# Fitting a minibinder to a Pseudomonas calcium-binding protein

A binder for this site on a calcium-binding protein from Pseudomonas azerbaijanorientalis faced two kinds of chemistry: leucines and aromatic rings that are costly to leave in water, and loops whose polar groups are costly to bury without partners. All structures and binding changes described here were computed, not measured.

Target sequence: GDDQLMLARGYASGGNGNDILDVRTALVGAAVNLSGDAGSDIYRVGNATNTVINDYRIGSADLNVVEFAVGIDPASLQLSRSNYYDLIVTFANGRTVTVGTQLYSADPNGEYGVQEFRFADGSVW

Starting binder, 74 residues: QSSSRYRYVVSIKGKSAESAYMEFSKEELPAMLKVKKEMSKLVKERDGKSLTDDEAVKIYEKNGFNVKLEPYDN

Co-folded model of the target and the binder:
Amino acid sequence: GDDQLMLARGYASGGNGNDILDVRTALVGAAVNLSGDAGSDIYRVGNATNTVINDYRIGSADLNVVEFAVGIDPASLQLSRSNYYDLIVTFANGRTVTVGTQLYSADPNGEYGVQEFRFADGSVW
Amino acid sequence: QSSSRYRYVVSIKGKSAESAYMEFSKEELPAMLKVKKEMSKLVKERDGKSLTDDEAVKIYEKNGFNVKLEPYDN
Repeated sequence: GDDQLMLARGYASGGNGNDILDVRTALVGAAVNLSGDAGSDIYRVGNATNTVINDYRIGSADLNVVEFAVGIDPASLQLSRSNYYDLIVTFANGRTVTVGTQLYSADPNGEYGVQEFRFADGSVW
Repeated sequence: QSSSRYRYVVSIKGKSAESAYMEFSKEELPAMLKVKKEMSKLVKERDGKSLTDDEAVKIYEKNGFNVKLEPYDN
């Protein structure tokens, strides 16, 4: 079913359903690994952690979303890639959100990565 | 669902594929996200039927990318 998970650190999987995986209250400096698995999932992230998101869906048209915490200015973010396919979003404080396979191009079903990045001011990428 | 038999060598128009691996800009991310959103929308409208490689290439090109299809060796 649909879940809402709030993590201090470590790994979480939402399983099937439309899940919210929220690390905005995680321990400062923690490493957190997230997978929503199946369904349309929301990853709520801030600059207190180093977060890795892995999202993959076979044949899915689901909408997976990264939501940035209040106070994260889109203009302050630095984007880079790792291993050809991974997106790294670097906050002003040097911490990162890594979205695995976000940039994988041979993806005619749109199955790899997330589809939308949202900010608290209502802007989207 | 079927998978592609091709590697997609994707670059933003006016930039080489090699440069795209070494650099990434805030403008390129929104274009890539729009490509994936358009692909996902079409797949949903077709009850989960995958896009062909040609359909995928057209969506990339519509959004400012060049795509070269390179077959996997076998």

Each step mutated the incumbent, the best design up to that point. Mutations always refer to the binder.

## The first strand and the polar loops

Introducing tyrosine 8 to alanine and alanine 20 to glycine was predicted to lower binding. Tyr8 had rested against target Ser105 and Ala106, and the Ala20 backbone had hydrogen-bonded to target Arg81. The variant could not be placed reliably, leaving lost ring surface and a looser backbone as possible causes.

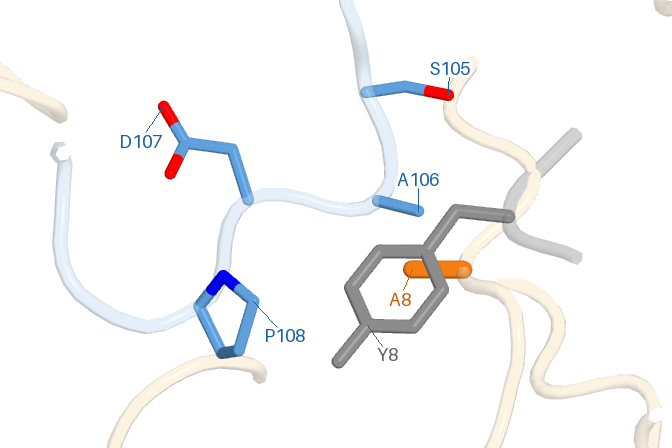
Tyrosine 8 to alanine near target Ser105 and Ala106, with the old side chain gray, the new one orange and target residues blue. Each close-up shows one of several predicted models, with close polar atoms joined by dashes; the text follows the consensus of the predictions, so the two can differ.

With serine 40 to asparagine and leucine 51 to valine, the binder was expected to associate about as readily as the incumbent. Asn40 gained a hydrogen bond to target Arg57, while Val51 stayed against target Pro108 but lost the backbone bond to Asn109. These effects may have cancelled, and neither mutation was kept.

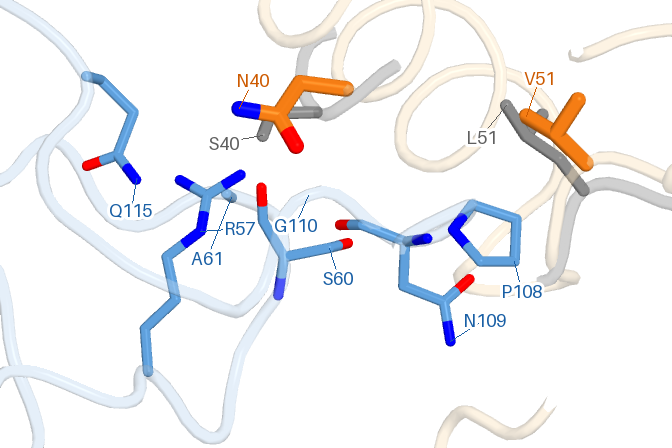
Serine 40 to asparagine and leucine 51 to valine, with target Arg57, Pro108 and Asn109.

## Helix 2 and the nonpolar patch

Against the incumbent, the variant with leucine 33 to phenylalanine and leucine 51 to threonine won on predicted affinity. Phe33 kept leucine's contacts with target Gln115, Phe117 and Trp125 and added Val114 and Glu116. Thr51 added hydrogen bonds to the target's Pro108 backbone and Asn109, as a hydroxyl beside a polar loop can. Either could have helped, and both were carried forward.

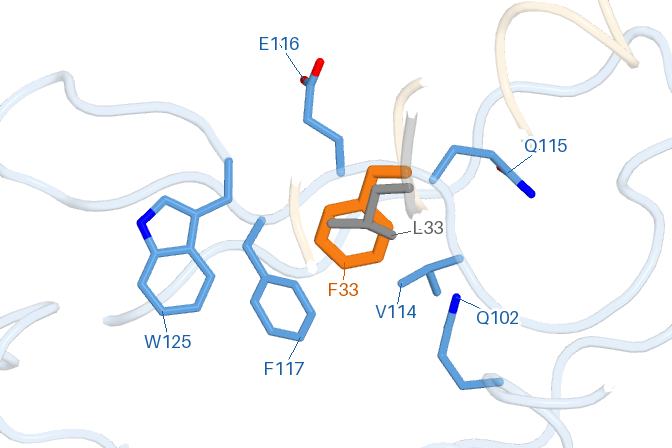
Leucine 33 to phenylalanine, with target Gln115, Phe117 and Trp125.

Introducing phenylalanine 33 to glycine and valine 43 to leucine was predicted to lower binding sharply. No dependable pose emerged. Glycine removed the ring covering target Phe117 and Trp125 and probably weakened the helix, though replacing Val43, beside target Asn109, may also have mattered.

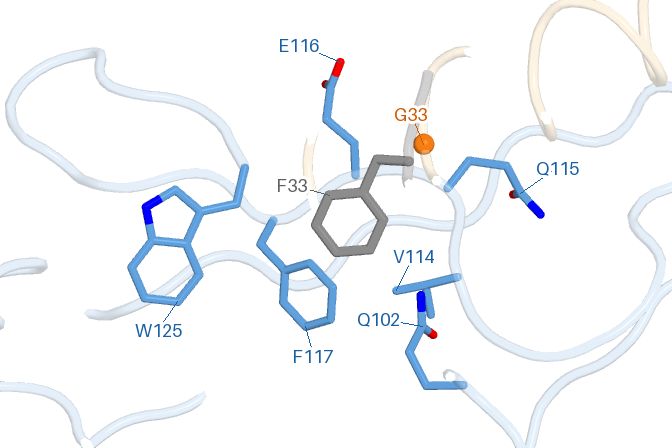
Phenylalanine 33 to glycine, with target Phe117 and Trp125.

The variant with phenylalanine 24 to valine and phenylalanine 33 to tyrosine was expected to associate less readily than the incumbent. Its placement was uncertain too. Valine offered less surface where the loop residue Phe24 had met target Leu79, Arg81 and Leu103, and tyrosine may have brought a hydroxyl into nonpolar surroundings.

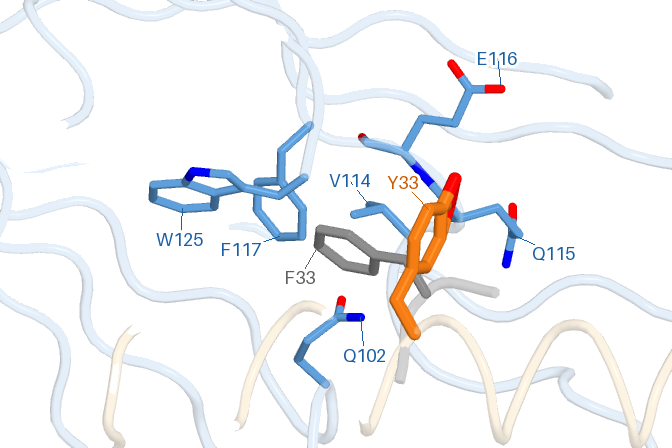
Phenylalanine 33 to tyrosine, with target Gln102, Phe117 and Trp125.

Glutamine 1 to isoleucine with proline 30 to aspartate lost to the incumbent on predicted affinity. Gln1 had hydrogen-bonded to target Tyr112, and Pro30 had touched target Trp125. Isoleucine's side chain cannot make that bond, and a carboxylate suits an indole face poorly, but without a trustworthy pose both explanations remained tentative.

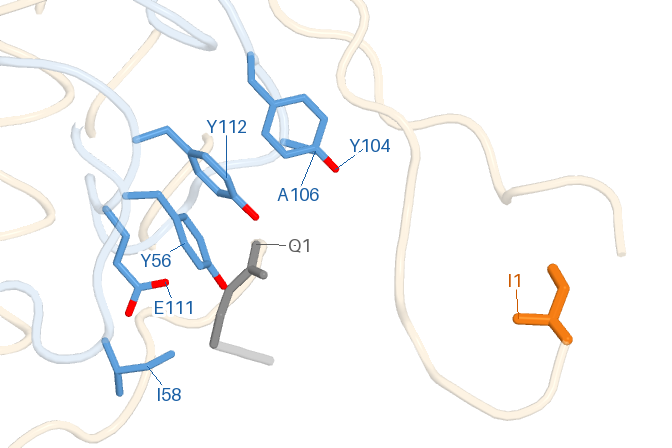
Glutamine 1 to isoleucine near target Tyr112, with the variant laid onto the earlier design's pose.

Introducing phenylalanine 33 to arginine alone was predicted to weaken binding greatly. Again the model found no convincing arrangement. This time the loss belonged to one position, suggesting that the patch around target Phe117 and Trp125 could not accommodate a large, charged group.

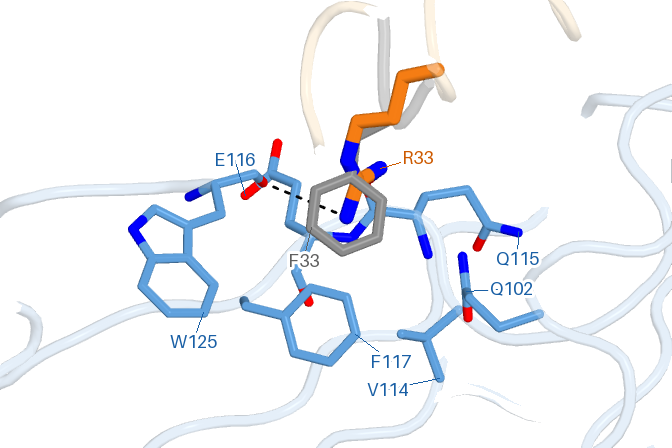
Phenylalanine 33 to arginine, with target Glu116, Phe117 and Trp125.

With proline 30 to isoleucine, the binder was expected to associate more readily than the incumbent. Ile30 kept the contact with target Trp125 and reached Leu79, while binder Phe33 picked up target Leu79 and Leu87. The branched hydrocarbon probably covered the patch more fully, and the mutation was retained.

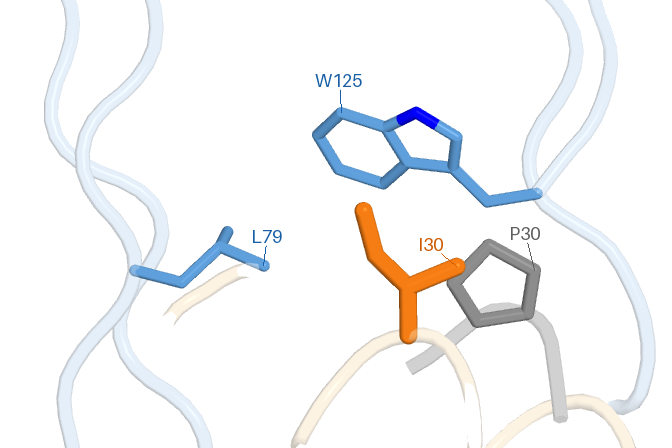
Proline 30 to isoleucine, with target Leu79 and Trp125.

Phenylalanine 33 to leucine with valine 43 to serine beat the incumbent on predicted affinity. Leu33 gave up target Leu79 but held Leu87, Gln102, Phe117 and Trp125, so a ring was evidently optional. Ser43, farther along the helix, exchanged a contact with target Ala61 for a hydrogen bond to Arg57. Both were kept, their contributions unresolved.

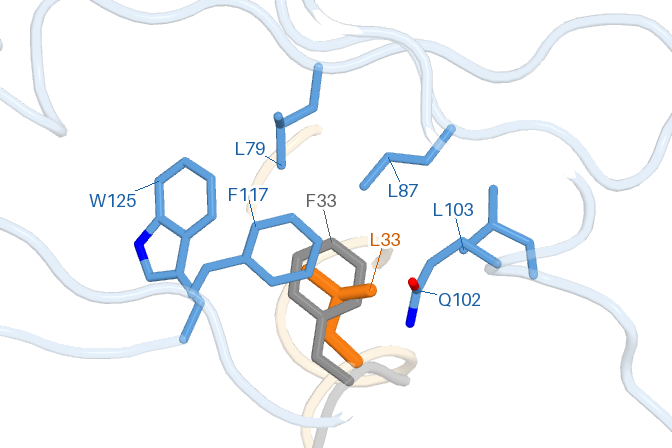
Phenylalanine 33 to leucine, with target Leu79, Leu87, Phe117 and Trp125.

## The rim and the middle of helix 2

Introducing serine 11 to tyrosine and glycine 48 to glutamate was predicted to raise binding. The new side chains explained little: strand position 11 made no consistent target contact, and Glu48 only grazed target Ser60, losing glycine's backbone bond. Binder Asp47 and Lys49, however, gained hydrogen bonds to target Ser60 and the Arg57 backbone, respectively, perhaps through an adjustment of their loop. This variant became the incumbent.

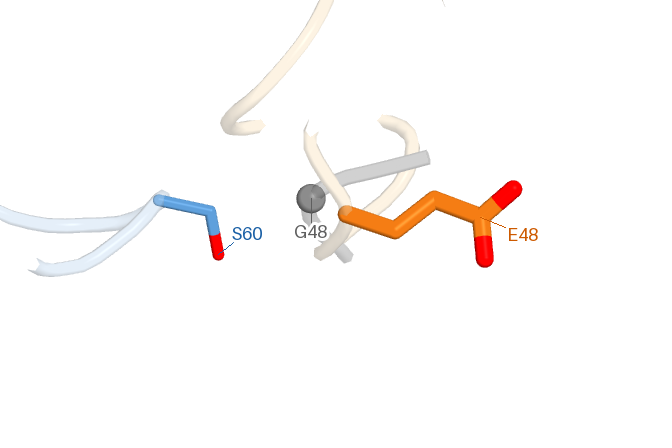
Glycine 48 to glutamate beside target Ser60.

The variant with tyrosine 21 to histidine and lysine 36 to glutamate was expected to associate less readily than the incumbent. Lys36 had hydrogen-bonded to the target backbone at Gln102 and Tyr104 and formed a salt bridge with Asp107. Glu36 lost these bonds and put like charges together, while His21, in helix 1, largely withdrew from target Tyr84.

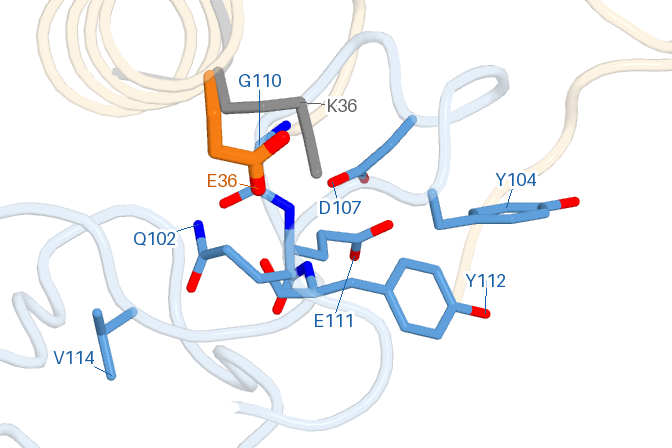
Lysine 36 to glutamate, with target Gln102, Tyr104 and Asp107.

Against the incumbent, methionine 32 to alanine with leucine 33 to isoleucine roughly tied on predicted affinity. Ala32 nearly lost touch with target Leu103, but Ile33 still covered Leu87, Phe117 and Trp125, apparently preserving what mattered. The incumbent stayed.

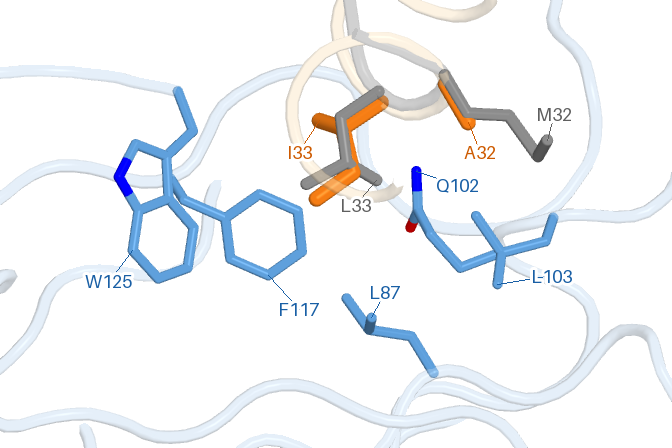
Leucine 33 to isoleucine and methionine 32 to alanine, with target Leu87, Leu103, Phe117 and Trp125.

## The flanking loops and their helix partners

Introducing isoleucine 30 to proline and threonine 51 to leucine was predicted to lower binding substantially. Both restored starting residues. Pro30 no longer reached target Leu79, and Leu51 merely brushed target Pro108 and Asn109, without threonine's hydrogen bonds. Two separate regions loosened at once.

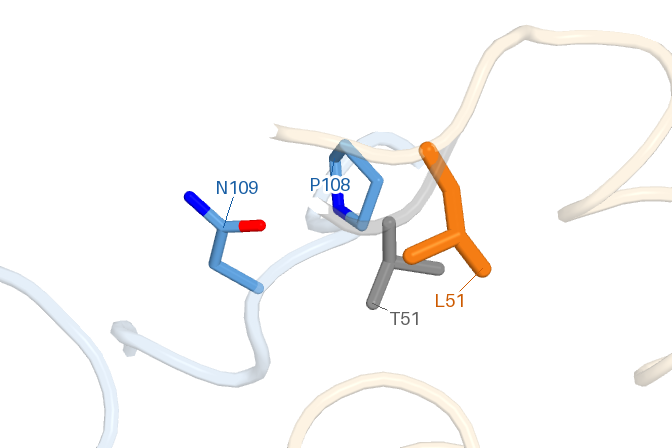
Threonine 51 to leucine, with target Pro108 and Asn109.

With methionine 39 to phenylalanine and serine 43 to phenylalanine, the binder was expected to associate far less readily than the incumbent. Phe39 touched target Pro108 but lost Asn109, and Phe43 leaned on target Arg57 without serine's hydrogen bond. Binder Lys36 also lost its salt bridge, suggesting that the added bulk disturbed the helix's fit.

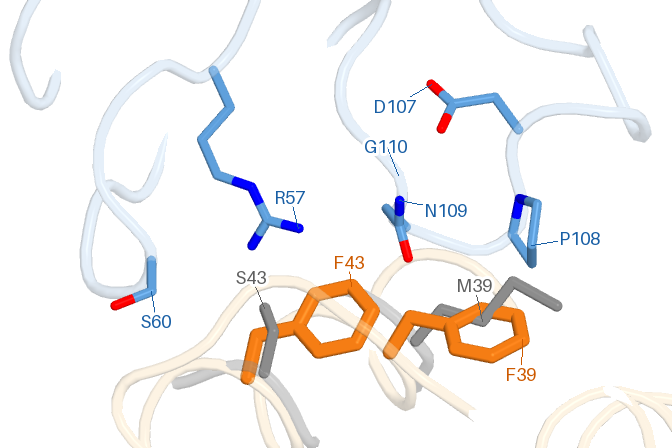
Serine 43 and methionine 39 to phenylalanine, with target Arg57, Pro108 and Asn109.

Lysine 36 to methionine with aspartate 53 to tyrosine trailed the incumbent on predicted affinity. Met36 lay against target Leu103 and Ser105 but replaced none of lysine's polar bonds. Position 53, in helix 3, had no lasting target contact either way, making the missing amine the likelier cause.

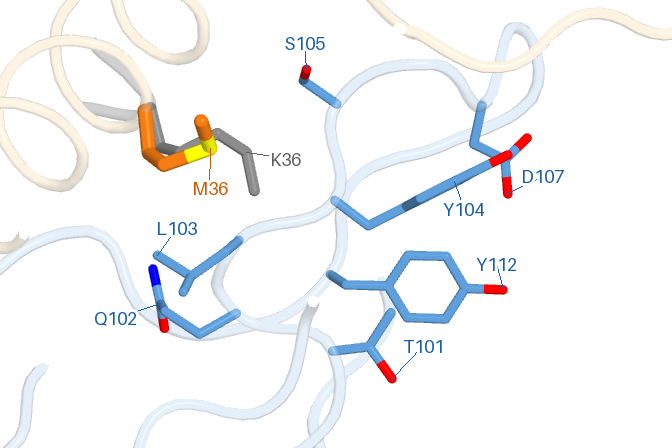
Lysine 36 to methionine, with target Gln102, Leu103, Ser105 and Asp107.

Introducing alanine 20 to tryptophan and phenylalanine 24 to aspartate was predicted to reduce binding severely. Asp24 formed a salt bridge with target Arg81, but the binder shifted, losing the backbone bonds from positions 20 and 22 to Arg81 and from Tyr8 to target Ser105. Trp20 found no stable partner. The new charge pair apparently could not compensate.

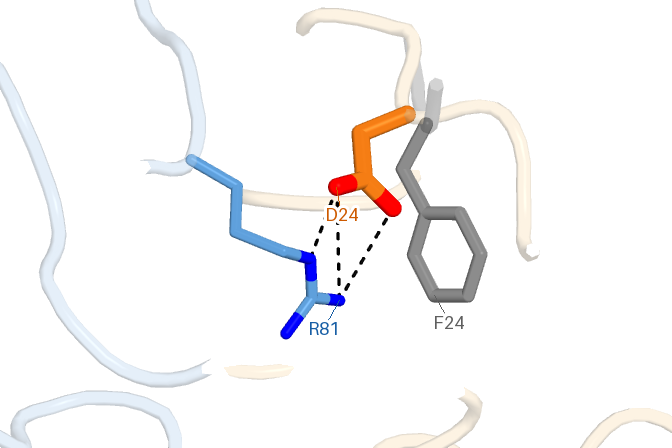
Phenylalanine 24 to aspartate beside target Arg81.

The variant with lysine 36 to asparagine alone was expected to associate less readily than the incumbent. Asn36 hydrogen-bonded to the target's Tyr112 backbone but lost Gln102, Tyr104 and Asp107, and binder Ser43, Asp47 and Lys49 lost bonds too. Polarity alone seemed insufficient without lysine's reach and positive charge.

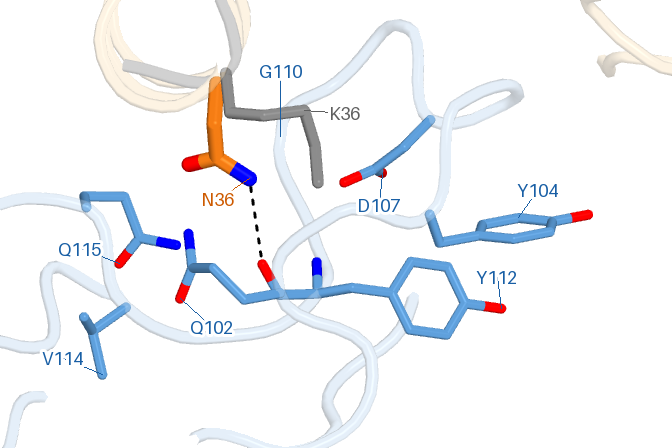
Lysine 36 to asparagine, with target Gln102, Tyr104, Asp107 and Tyr112.

## The whole interface

The best design emerged from the tenth step, with far stronger predicted binding than the start and a confidently modelled interface. It carried Tyr11, Ile30, Ser43, Glu48 and Thr51, with position 33 back at leucine.

Final binder: QSSSRYRYVVYIKGKSAESAYMEFSKEELIAMLKVKKEMSKLSKERDEKSTTDDEAVKIYEKNGFNVKLEPYDN

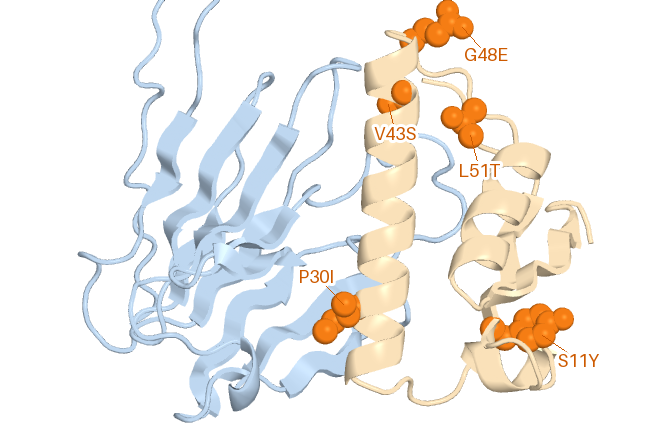
The final complex, with the target pale blue, the binder pale orange and side chains differing from the start as orange spheres.

The predictions favored nonpolar helix residues over target Leu79, Phe117 and Trp125: isoleucine at binder position 30, and leucine, isoleucine or phenylalanine at 33. Position 36 did best with lysine, pairing with target Asp107 and nearby backbone carbonyls. Small hydroxyl residues at binder positions 43 and 51 appeared to suit target Arg57 and Asn109, and keeping binder Tyr8, Ala20 and Phe24 looked prudent, although all of these were tested only in pairs.

The predictions argued most directly against arginine at binder position 33 and against replacing Lys36. Paired mutations also cautioned against glycine or tyrosine at 33, aspartate at 24 or 30, and bulky rings at 20, 39 and 43.